The target is a GIY-YIG nuclease family protein from the PVC group, and the binder is a 94-residue minibinder.

Target sequence: MARVSLSESISASDPRPAAYALLSASRQYIYKGACRNLKERLRDHQAGRCPKTRHRRPLELLHFEYCRDYSEALKMETFLKSGQGRKMLKSLLSE

Starting binder, the first baseline: MSLLEEAERAVEEIRRASDYRELRRLSDEVVARLAEERDLDVLDRLFEIAVEQRSKVPIIILAGVANRVAGEDPALAARAESLIGRFEELEAQQ

This is the structural model for those sequences.
């Protein structure tokens, strides 16, 4: 299997601040977010508690970066939403 | 230029930052200014901008201020955290 399920990602993740990107099953949609607790936030996405991704499930964790605090996670999220960030995320799909 | 105008300009500059290094530098700079001046009206204005523009850039600044002053000015940190929470509640309702 070339991809790890969201359940497996949740199991492997820590309850730490992070910026992250989720890939839809269609591979046409990449959600970018920031959170105070990655493990909890991924559980929310899996459970359909996040309206913006609810209809895009199943999801895969494409990328994440633990951050020192929530402010840093928000800065990284802003980068992931930029043209440079989008280009970087798209490059991960070709691997 | 008033502190309020400085904060408003900083939001625009951060929004337009070309890379992460520039975004971080601009954010840290305005955070330091606001942590020194401790003006509650400017924090409130940042929240208003976040809601008006549907933008997390002012939230980056508020979170930075809260972190910077947490041990020295708990009341200011609490105001910033309260504003962040209000923004997050509004986002959750969309």
């Amino acid at each position: 299997m070339a991809r790890v399920s969201l359940s497996e990602s949740i199991s492997a993740s820590d309850p730490r601040p992070a910026a992250y990107a989720l890939l839809s099953a269609s591979r046409q949609y990449i959600y970018k977010g920031a959170c105070r607790n990655l493990k909890e936030r991924l559980r929310d996405h899996q459970a359909g508690r996040c309206p913006k991704t609810r209809h895009r499930r199943p999801l895969e964790l494409l990328h994440f970066e633990y951050c020192r605090d929530y402010s840093e996670a928000l800065k990284m999220e802003t980068f992931l939403k930029s043209g440079q960030g989008r280009k970087m995320l798209k490059s991960l799909l070709s691997e | 230029m008033s502190l309020l105008e400085e904060a408003e300009r900083a939001v625009e500059e951060i929004r337009r930052a070309s890379d992460y290094r520039e975004l971080r530098r601009l954010s840290d700079e305005v955070v330091a200014r606001l942590a020194e001046e401790r003006d509650l009206d400017v924090l409130d204005r940042l929240f208003e901008i976040a809601v008006e523009q549907r933008s997390k850039v002012p939230i980056i600044i508020l979170a930075g201020v809260a972190n910077r002053v947490a041990g020295e000015d708990p009341a200011l940190a609490a105001r910033a955290e309260s504003l962040i929470g209000r923004f997050e509640e509004l986002e959750a309702q969309q």

The structures and the changes in binding described here are all computed; none has been measured in a lab.

## Trial 1: p.Asn67Arg

Asn67 sits on the binder's helix 4, where it hydrogen-bonds to the target's Asp69. This substitution swaps a small polar side chain for a long, positively charged one.

Is p.Asn67Arg likely to be harmful to binding?

Prediction: Yes, likely very harmful. The baseline stays as it is.

The model cannot settle on a reliable placement for Arg67. A positive charge near the target's Asp69 sounds attractive, so charge alone doesn't explain the result. The larger side chain may simply not fit.

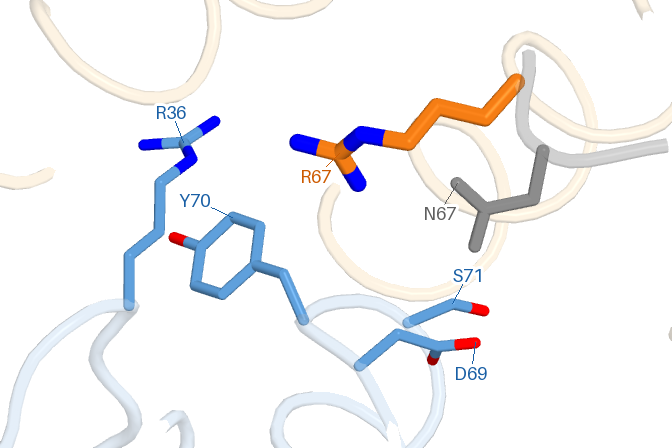
Binder p.Asn67Arg laid onto the earlier design's pose, with the old side chain in gray, the new one in orange and target residues Arg36, Asp69, Tyr70 and Ser71 in blue. Dashes in these pictures mark polar contacts in a single prediction; the text counts only contacts that most of the models share.

## Trial 2: p.Gly64Thr

Gly64, also on the binder's helix 4, makes only slight contact with the target's Ser71. Threonine adds a branched side chain with a hydroxyl.

Will p.Gly64Thr let the binder engage the target more strongly?

Prediction: No, less strongly. The baseline is unchanged.

The contacts alone would suggest otherwise. Thr64 gains a hydrogen bond to the target's Lys75, the binder's Asn67 gains one to Ser71, and the binder's Asp28 no longer sits near the like-charged Glu72 of the target. One possible reason is that any added bulk at this glycine is costly.

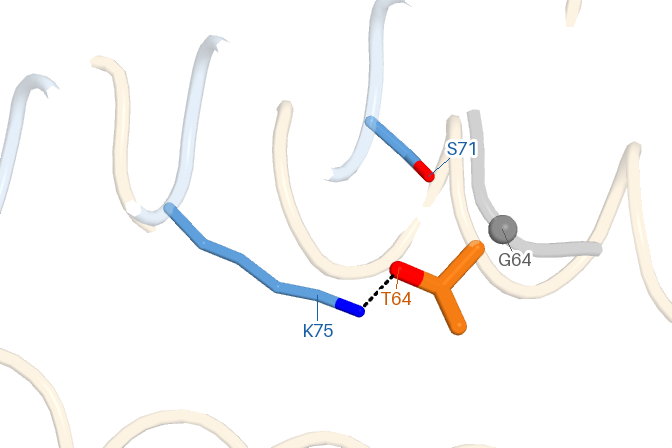
Binder p.Gly64Thr beside target residues Ser71 and Lys75.

## Trial 3: p.Leu23Ile

Leu23 lies on the binder's helix 2, against the target's Lys75 and Thr78. Isoleucine has the same number of atoms and is just as greasy, but it branches closer to the backbone.

Rate p.Leu23Ile: helps, hurts, or neutral?

Prediction: Helps. The mutant becomes the new baseline, so Ile23 is carried forward.

Ile23 keeps both contacts and adds the target's Phe79. Elsewhere, the binder's Ser18 loses its backbone hydrogen bond to the target's Gln84 but now rests against that residue. The extra greasy contact with Phe79 is a plausible source of the gain.

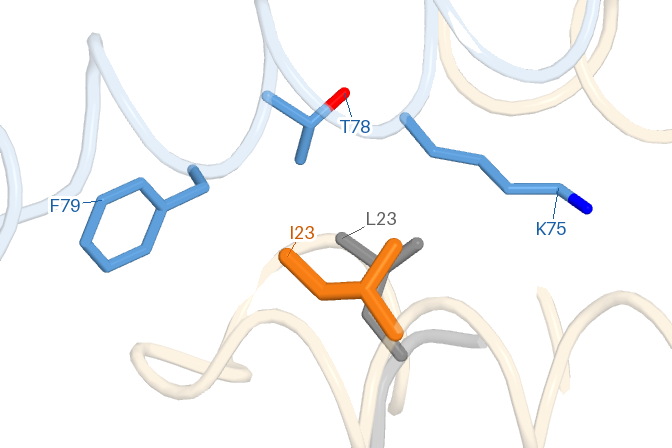
Binder p.Leu23Ile beside target residues Lys75, Thr78 and Phe79.

## Trial 4: p.Met1Pro

Met1 is in the loop at the start of the binder and has no lasting contact with the target. Proline is smaller and more rigid.

Is p.Met1Pro an upgrade?

Prediction: No, more of a sidegrade. The baseline is kept.

Pro1 has no lasting contact either. With nothing at the interface to gain or lose, a neutral result is unsurprising.

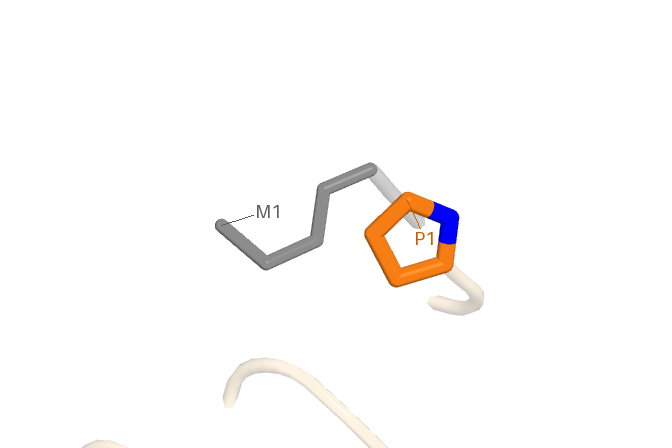
Binder p.Met1Pro, with no target residue close enough to be drawn.

## Trial 5: p.Tyr20Phe

Tyr20, on the binder's helix 2, hydrogen-bonds to the target's Glu72 and lies against Lys75, Met76 and Phe79. Phenylalanine keeps the ring but drops the hydroxyl.

Is p.Tyr20Phe likely to be harmful to binding?

Prediction: No, likely beneficial. Phe20 joins Ile23 in the new baseline.

The hydrogen bond to Glu72 disappears, while all three other contacts remain. Perhaps the greasy ring does most of the work here, and the polar hydroxyl costs more to bury than its hydrogen bond repays.

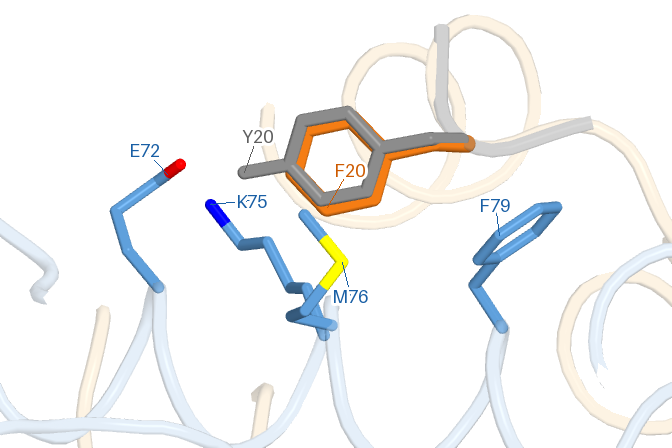
Binder p.Tyr20Phe beside target residues Glu72, Lys75, Met76 and Phe79.

## Trial 6: p.Asp19Leu + p.Gly64Asn

Asp19, in a binder loop, lightly touches the target's Phe79 and Gln84. Gly64 lightly touches the target's Ser71. The double mutant puts a greasy side chain at the first position and a polar one at the second.

Will p.Asp19Leu + p.Gly64Asn let the binder engage the target more strongly?

Prediction: No, much less strongly. The baseline stands.

Neither new side chain gets a dependable position in the model. The two effects can't be separated, though p.Gly64Thr also does worse on its own, which fits a position that dislikes added bulk.

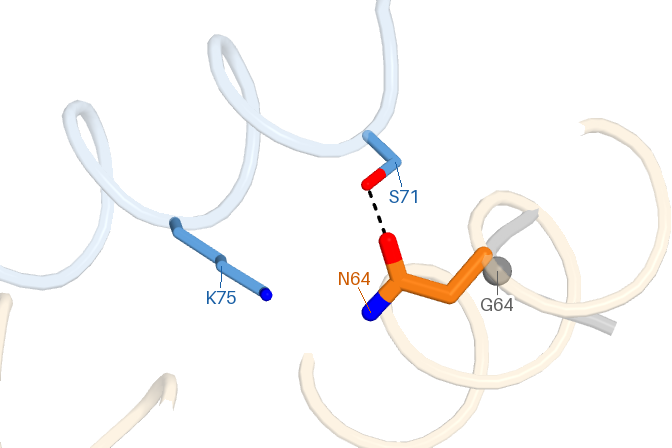
Binder p.Gly64Asn, one of the two substitutions, beside target residues Ser71 and Lys75.

## Trial 7: p.Ala63Leu

Ala63, on the binder's helix 4, sits against the target's Ser71. Leucine offers a larger greasy surface at the same spot.

Rate p.Ala63Leu: helps, hurts, or neutral?

Prediction: Neutral. The baseline does not change.

Leu63 keeps Ser71 and reaches the target's Tyr70. Three hydrogen bonds vanish, however: from the binder's Ile60 backbone to Ser71, from Asn67 to Asp69, and from Glu88 to Tyr70. The greasy gain and the polar losses probably offset each other.

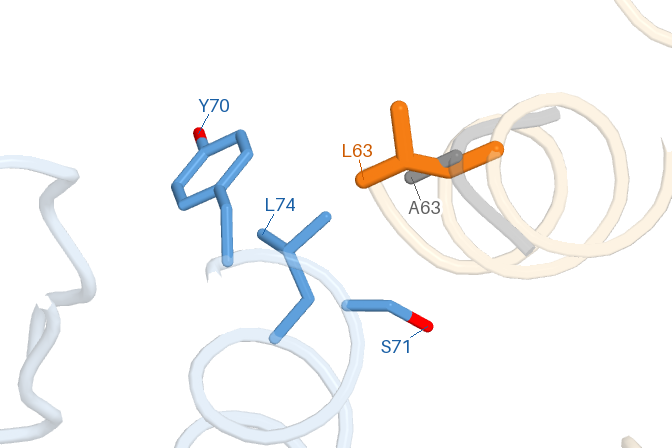
Binder p.Ala63Leu beside target residues Tyr70, Ser71 and Leu74.

## Trial 8: p.Lys56Glu + p.Glu88Tyr

Lys56, on the binder's helix 4, touches the target's Leu74 and forms a salt bridge with Glu77. Glu88, on helix 5, forms a salt bridge with the target's Arg36 and a hydrogen bond to Tyr70. One substitution reverses a charge, and the other replaces a charge with an aromatic ring.

Is p.Lys56Glu + p.Glu88Tyr an upgrade?

Prediction: No, a major downgrade. The baseline remains in place.

The model places neither new side chain with confidence. Glu56 would bring a negative charge towards the target's Glu77, and Tyr88 cannot form a salt bridge with Arg36. Either loss could matter, and the pair doesn't show which one dominates.

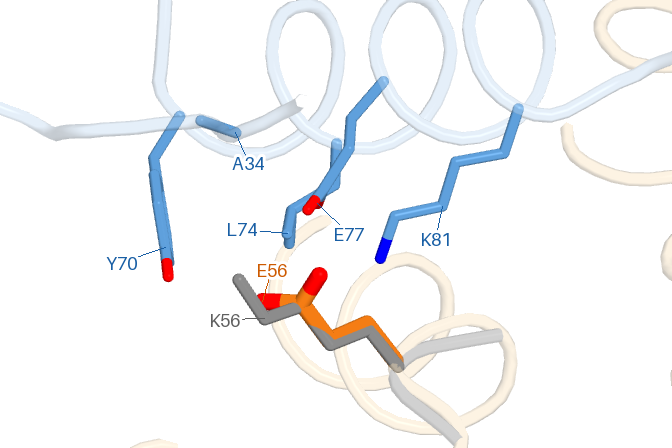
Binder p.Lys56Glu, one of the two substitutions, laid onto the earlier design's pose near target residues Ala34, Tyr70, Leu74, Glu77 and Lys81.

## Trial 9: p.Ile84Ala

The binder's Ile84, on helix 5, makes slight contact with the target's Arg36. Alanine trims away most of its greasy side chain.

Is p.Ile84Ala likely to be harmful to binding?

Prediction: Yes, likely harmful. The baseline is retained.

Ala84 has no lasting contact with the target, although the binder's Glu88 now also rests against the target's Tyr70. The lost contact is so slight that it hardly explains the drop. The missing greasy bulk may matter in some other way.

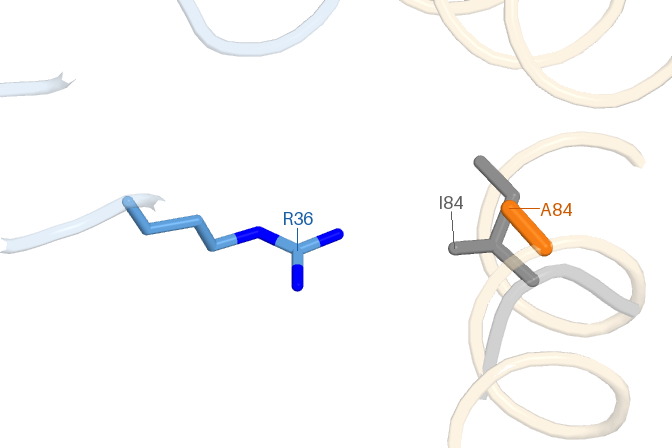
Binder p.Ile84Ala beside target residue Arg36.

## Trial 10: p.Ile23Arg

Ile23, carried forward from an earlier trial, lies against the target's Lys75, Thr78 and Phe79. Arginine is longer and positively charged.

Will p.Ile23Arg let the binder engage the target more strongly?

Prediction: No, much less strongly. Ile23 stays.

No trustworthy position emerges for Arg23. The likely problem is a positive charge placed near the target's Lys75, where a greasy side chain had been touching Phe79.

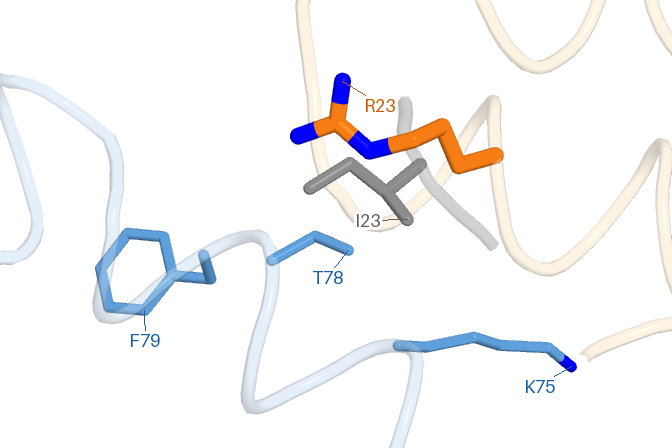
Binder p.Ile23Arg beside target residues Lys75, Thr78 and Phe79.

## Trial 11: p.Asp19Thr

Asp19 returns, this time alone. Its contact with the target's Phe79 and Gln84 is slight, and threonine removes its negative charge.

Rate p.Asp19Thr: helps, hurts, or neutral?

Prediction: Neutral. The baseline keeps Asp19.

Thr19 has the same faint contacts as before. The aspartate's charge seems to contribute little here, which fits its lack of a charged partner on the target.

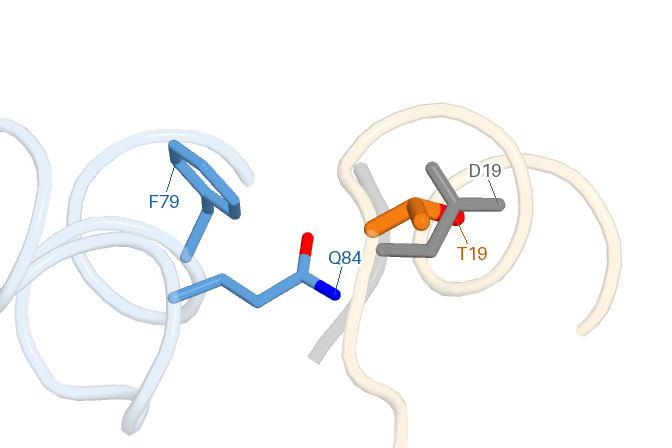
Binder p.Asp19Thr beside target residues Phe79 and Gln84.

## Trial 12: p.Ile60Phe

Ile60, on the binder's helix 4, makes a backbone hydrogen bond to the target's Ser71, and it touches Leu74 and Lys75. Phenylalanine is greasy too, but bulkier.

Is p.Ile60Phe an upgrade?

Prediction: No, a downgrade. Ile60 stays in the baseline.

Phe60 keeps every one of those contacts, but the neighboring Ile59 of the binder loses its contact with the target's Leu74. The larger ring may be crowding this stretch of the interface.

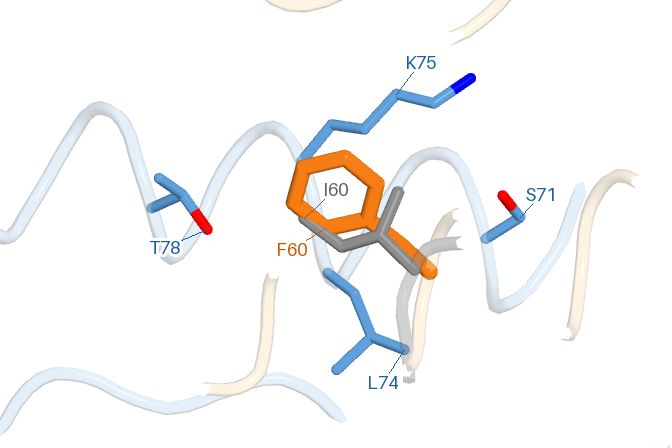
Binder p.Ile60Phe beside target residues Ser71, Leu74, Lys75 and Thr78.

## Trial 13: p.Gly64Tyr + p.Glu88Leu

Gly64 lightly touches the target's Ser71, while Glu88 pairs with the target's Arg36 and hydrogen-bonds to Tyr70. This double mutant adds a large aromatic side chain at one position and replaces a charged side chain with a greasy one at the other.

Is p.Gly64Tyr + p.Glu88Leu likely to be harmful to binding?

Prediction: Yes, likely very harmful. The baseline holds.

Both new side chains lack a reliable placement. Leu88 can form neither the salt bridge nor the side-chain hydrogen bond, and Tyr64 adds a great deal of bulk. The blame can't be divided between them.

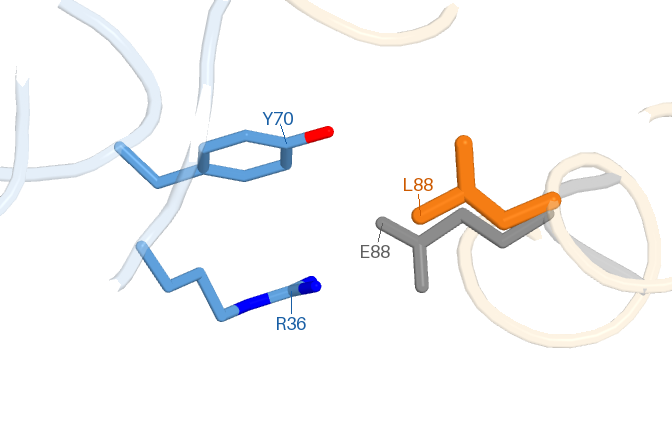
Binder p.Glu88Leu, one of the two substitutions, laid onto the earlier design's pose near target residues Arg36 and Tyr70.

## Trial 14: p.Ile14Phe + p.Asn67Leu

Ile14, on the binder's helix 1, lightly touches the target's Thr78. Asn67 hydrogen-bonds to the target's Asp69. Both substitutions bring in larger greasy side chains.

Will p.Ile14Phe + p.Asn67Leu let the binder engage the target more strongly?

Prediction: No, much less strongly. The baseline is untouched.

Neither side chain settles into a clear position. Leu67 cannot hydrogen-bond to Asp69 through its side chain, and p.Asn67Arg alone also fares badly. Even so, Phe14 may share the blame.

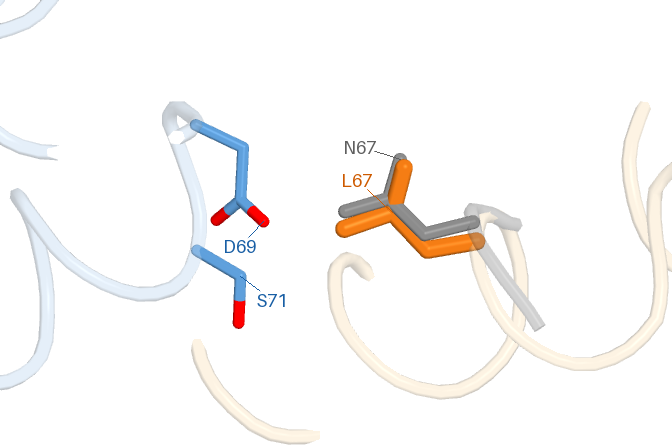
Binder p.Asn67Leu, one of the two substitutions, beside target residues Asp69 and Ser71.

## Trial 15: p.Ala92Arg

Ala92, on the binder's helix 5, sits at the fringe of the interface, with a faint contact to the target's Pro51. Arginine adds length and a positive charge.

Rate p.Ala92Arg: helps, hurts, or neutral?

Prediction: Neutral. The baseline keeps Ala92.

Arg92 still has only that faint contact with Pro51. The new charge finds no partner on the target, so there is little reason to expect a gain.

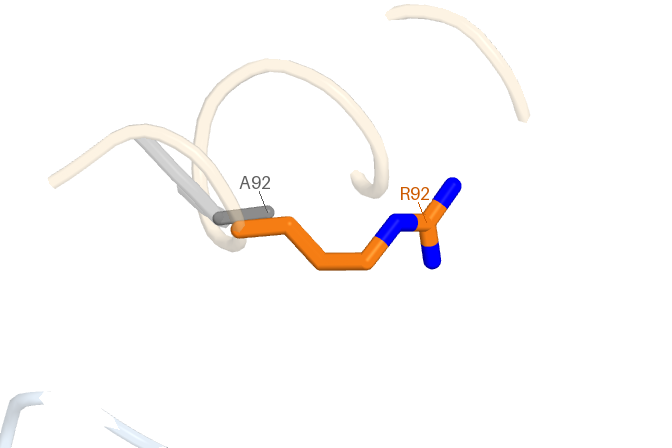
Binder p.Ala92Arg, with no target residue close enough to be drawn.

## Trial 16: p.Ser18Asp + p.Ile60Ser

Ser18, in a binder loop, rests against the target's Gln84. Ile60 makes its backbone hydrogen bond to the target's Ser71 and touches Leu74 and Lys75. The double mutant adds a negative charge at position 18 and a small polar side chain at position 60.

Is p.Ser18Asp + p.Ile60Ser an upgrade?

Prediction: Yes, an upgrade. Both substitutions enter the baseline, alongside Phe20 and Ile23.

Asp18 hydrogen-bonds to the target's Ser82 and to the backbone of Gly83 and Gln84, while still touching Gln84. Ser60 keeps only Leu74, and the binder's Ile59 loses its own contact there. Elsewhere, the binder's Gly64 gains a backbone hydrogen bond to Ser71, and Glu91 gains a salt bridge with Lys52. Asp18's new hydrogen bonds are a likely contributor, but the pair can't show how much each substitution adds.

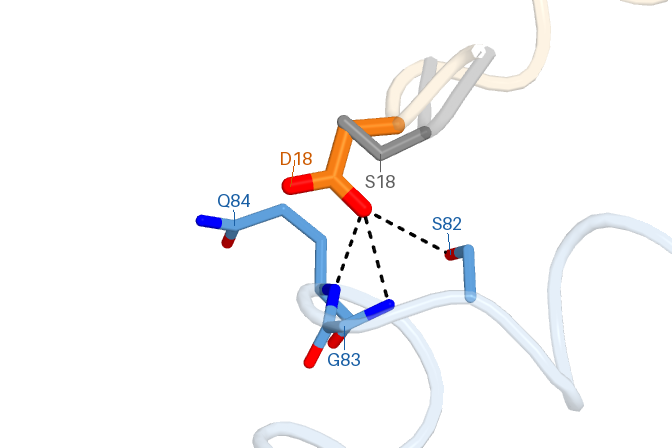
Binder p.Ser18Asp, one of the two substitutions, beside target residues Ser82, Gly83 and Gln84.

## Trial 17: p.Phe20Met + p.Lys56Tyr

Phe20 lies against the target's Lys75, Met76 and Phe79. Lys56 touches Leu74 and forms a salt bridge with Glu77. Methionine is greasy but not aromatic; tyrosine is aromatic but carries no positive charge.

Is p.Phe20Met + p.Lys56Tyr likely to be harmful to binding?

Prediction: Yes, likely very harmful. The baseline survives intact.

The model is unsure where either side chain goes. Losing the positive charge opposite Glu77 is one plausible cause and losing the ring at position 20 is another, with nothing here to separate them.

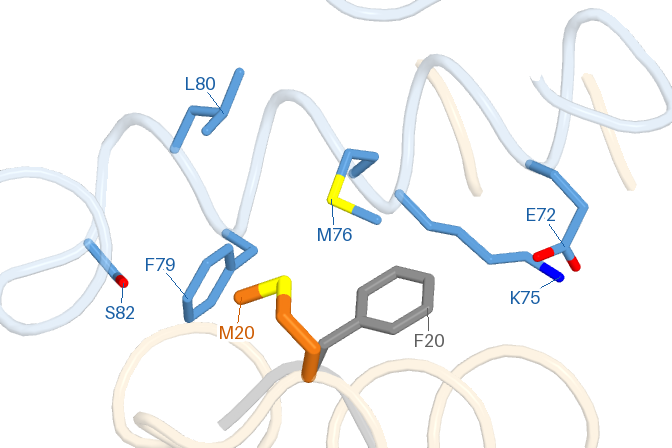
Binder p.Phe20Met, one of the two substitutions, laid onto the earlier design's pose near target residues Glu72, Lys75, Met76, Phe79, Leu80 and Ser82.

## Trial 18: p.Ile23Phe + p.Gln94Asn

Ile23 touches the target's Lys75, Thr78 and Phe79. Gln94, in the loop at the binder's far end, has faint contact with Pro51 and Lys52. One substitution enlarges a greasy side chain, and the other shortens a polar one.

Will p.Ile23Phe + p.Gln94Asn let the binder engage the target more strongly?

Prediction: No, much less strongly. The baseline stays put.

Neither replacement is placed convincingly. Phe23 may be too big for the space Ile23 fills. The change at position 94 is milder, but it isn't tested alone.

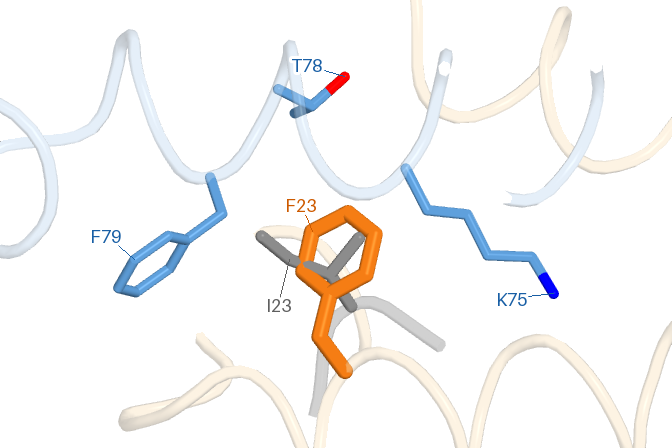
Binder p.Ile23Phe, one of the two substitutions, beside target residues Lys75, Thr78 and Phe79.

## The best design

The overall best is the mutant from Trial 16, which carries p.Ser18Asp + p.Tyr20Phe + p.Leu23Ile + p.Ile60Ser. It is predicted to bind far better than the starting design.

Final binder: MSLLEEAERAVEEIRRADDFREIRRLSDEVVARLAEERDLDVLDRLFEIAVEQRSKVPISILAGVANRVAGEDPALAARAESLIGRFEELEAQQ

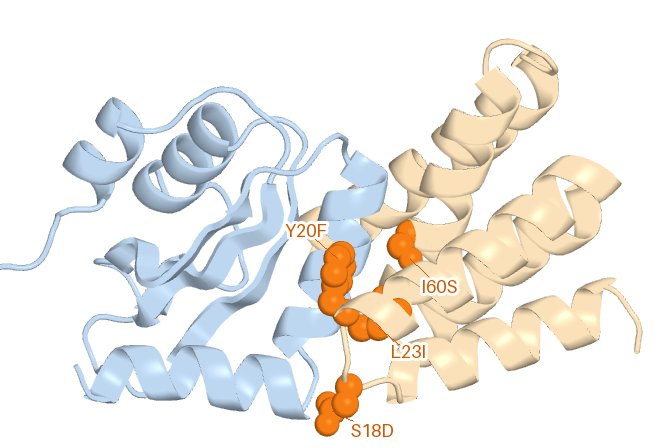
The whole final complex, with the target in pale blue, the binder in pale orange and the side chains that differ from the start as orange spheres.

## What this target wants from a binder

The predictions favor a greasy center with charged and polar contacts around it. Binder positions 20 and 23 form that center, against the target's Lys75, Met76, Thr78 and Phe79. Position 20 favors phenylalanine over tyrosine. Position 23 favors isoleucine over leucine, and arginine there is strongly disfavored. Phenylalanine at 23 also looks poor, though it is tried only alongside another change.

Around the center, charge matching appears to matter. Lys56 faces the target's Glu77, Glu88 faces Arg36, Arg24 faces Glu72, and Asp28 faces Lys75. Changes at 56 and 88 go badly every time, but always in pairs, so the case for keeping them is strong rather than proven. Positions 24 and 28 are never varied. Aspartate at 18 suits the target's Ser82 to Gln84 stretch, although its gain is shared with Ser60.

Helix 4 calls for restraint. Glycine is the safest choice at 64, asparagine at 67, and serine looks better than a bulky ring at 60. Position 63 accepts alanine or leucine equally. On helix 5, Ile84 is worth keeping despite its slight contact.

Positions 1 and 92 tolerate the one change each receives, and 19 accepts threonine, so they offer freedom but little expected gain. The things to avoid are extra bulk along helix 4, a positive charge beside Lys75, and the loss of a charge that already has a partner on the target.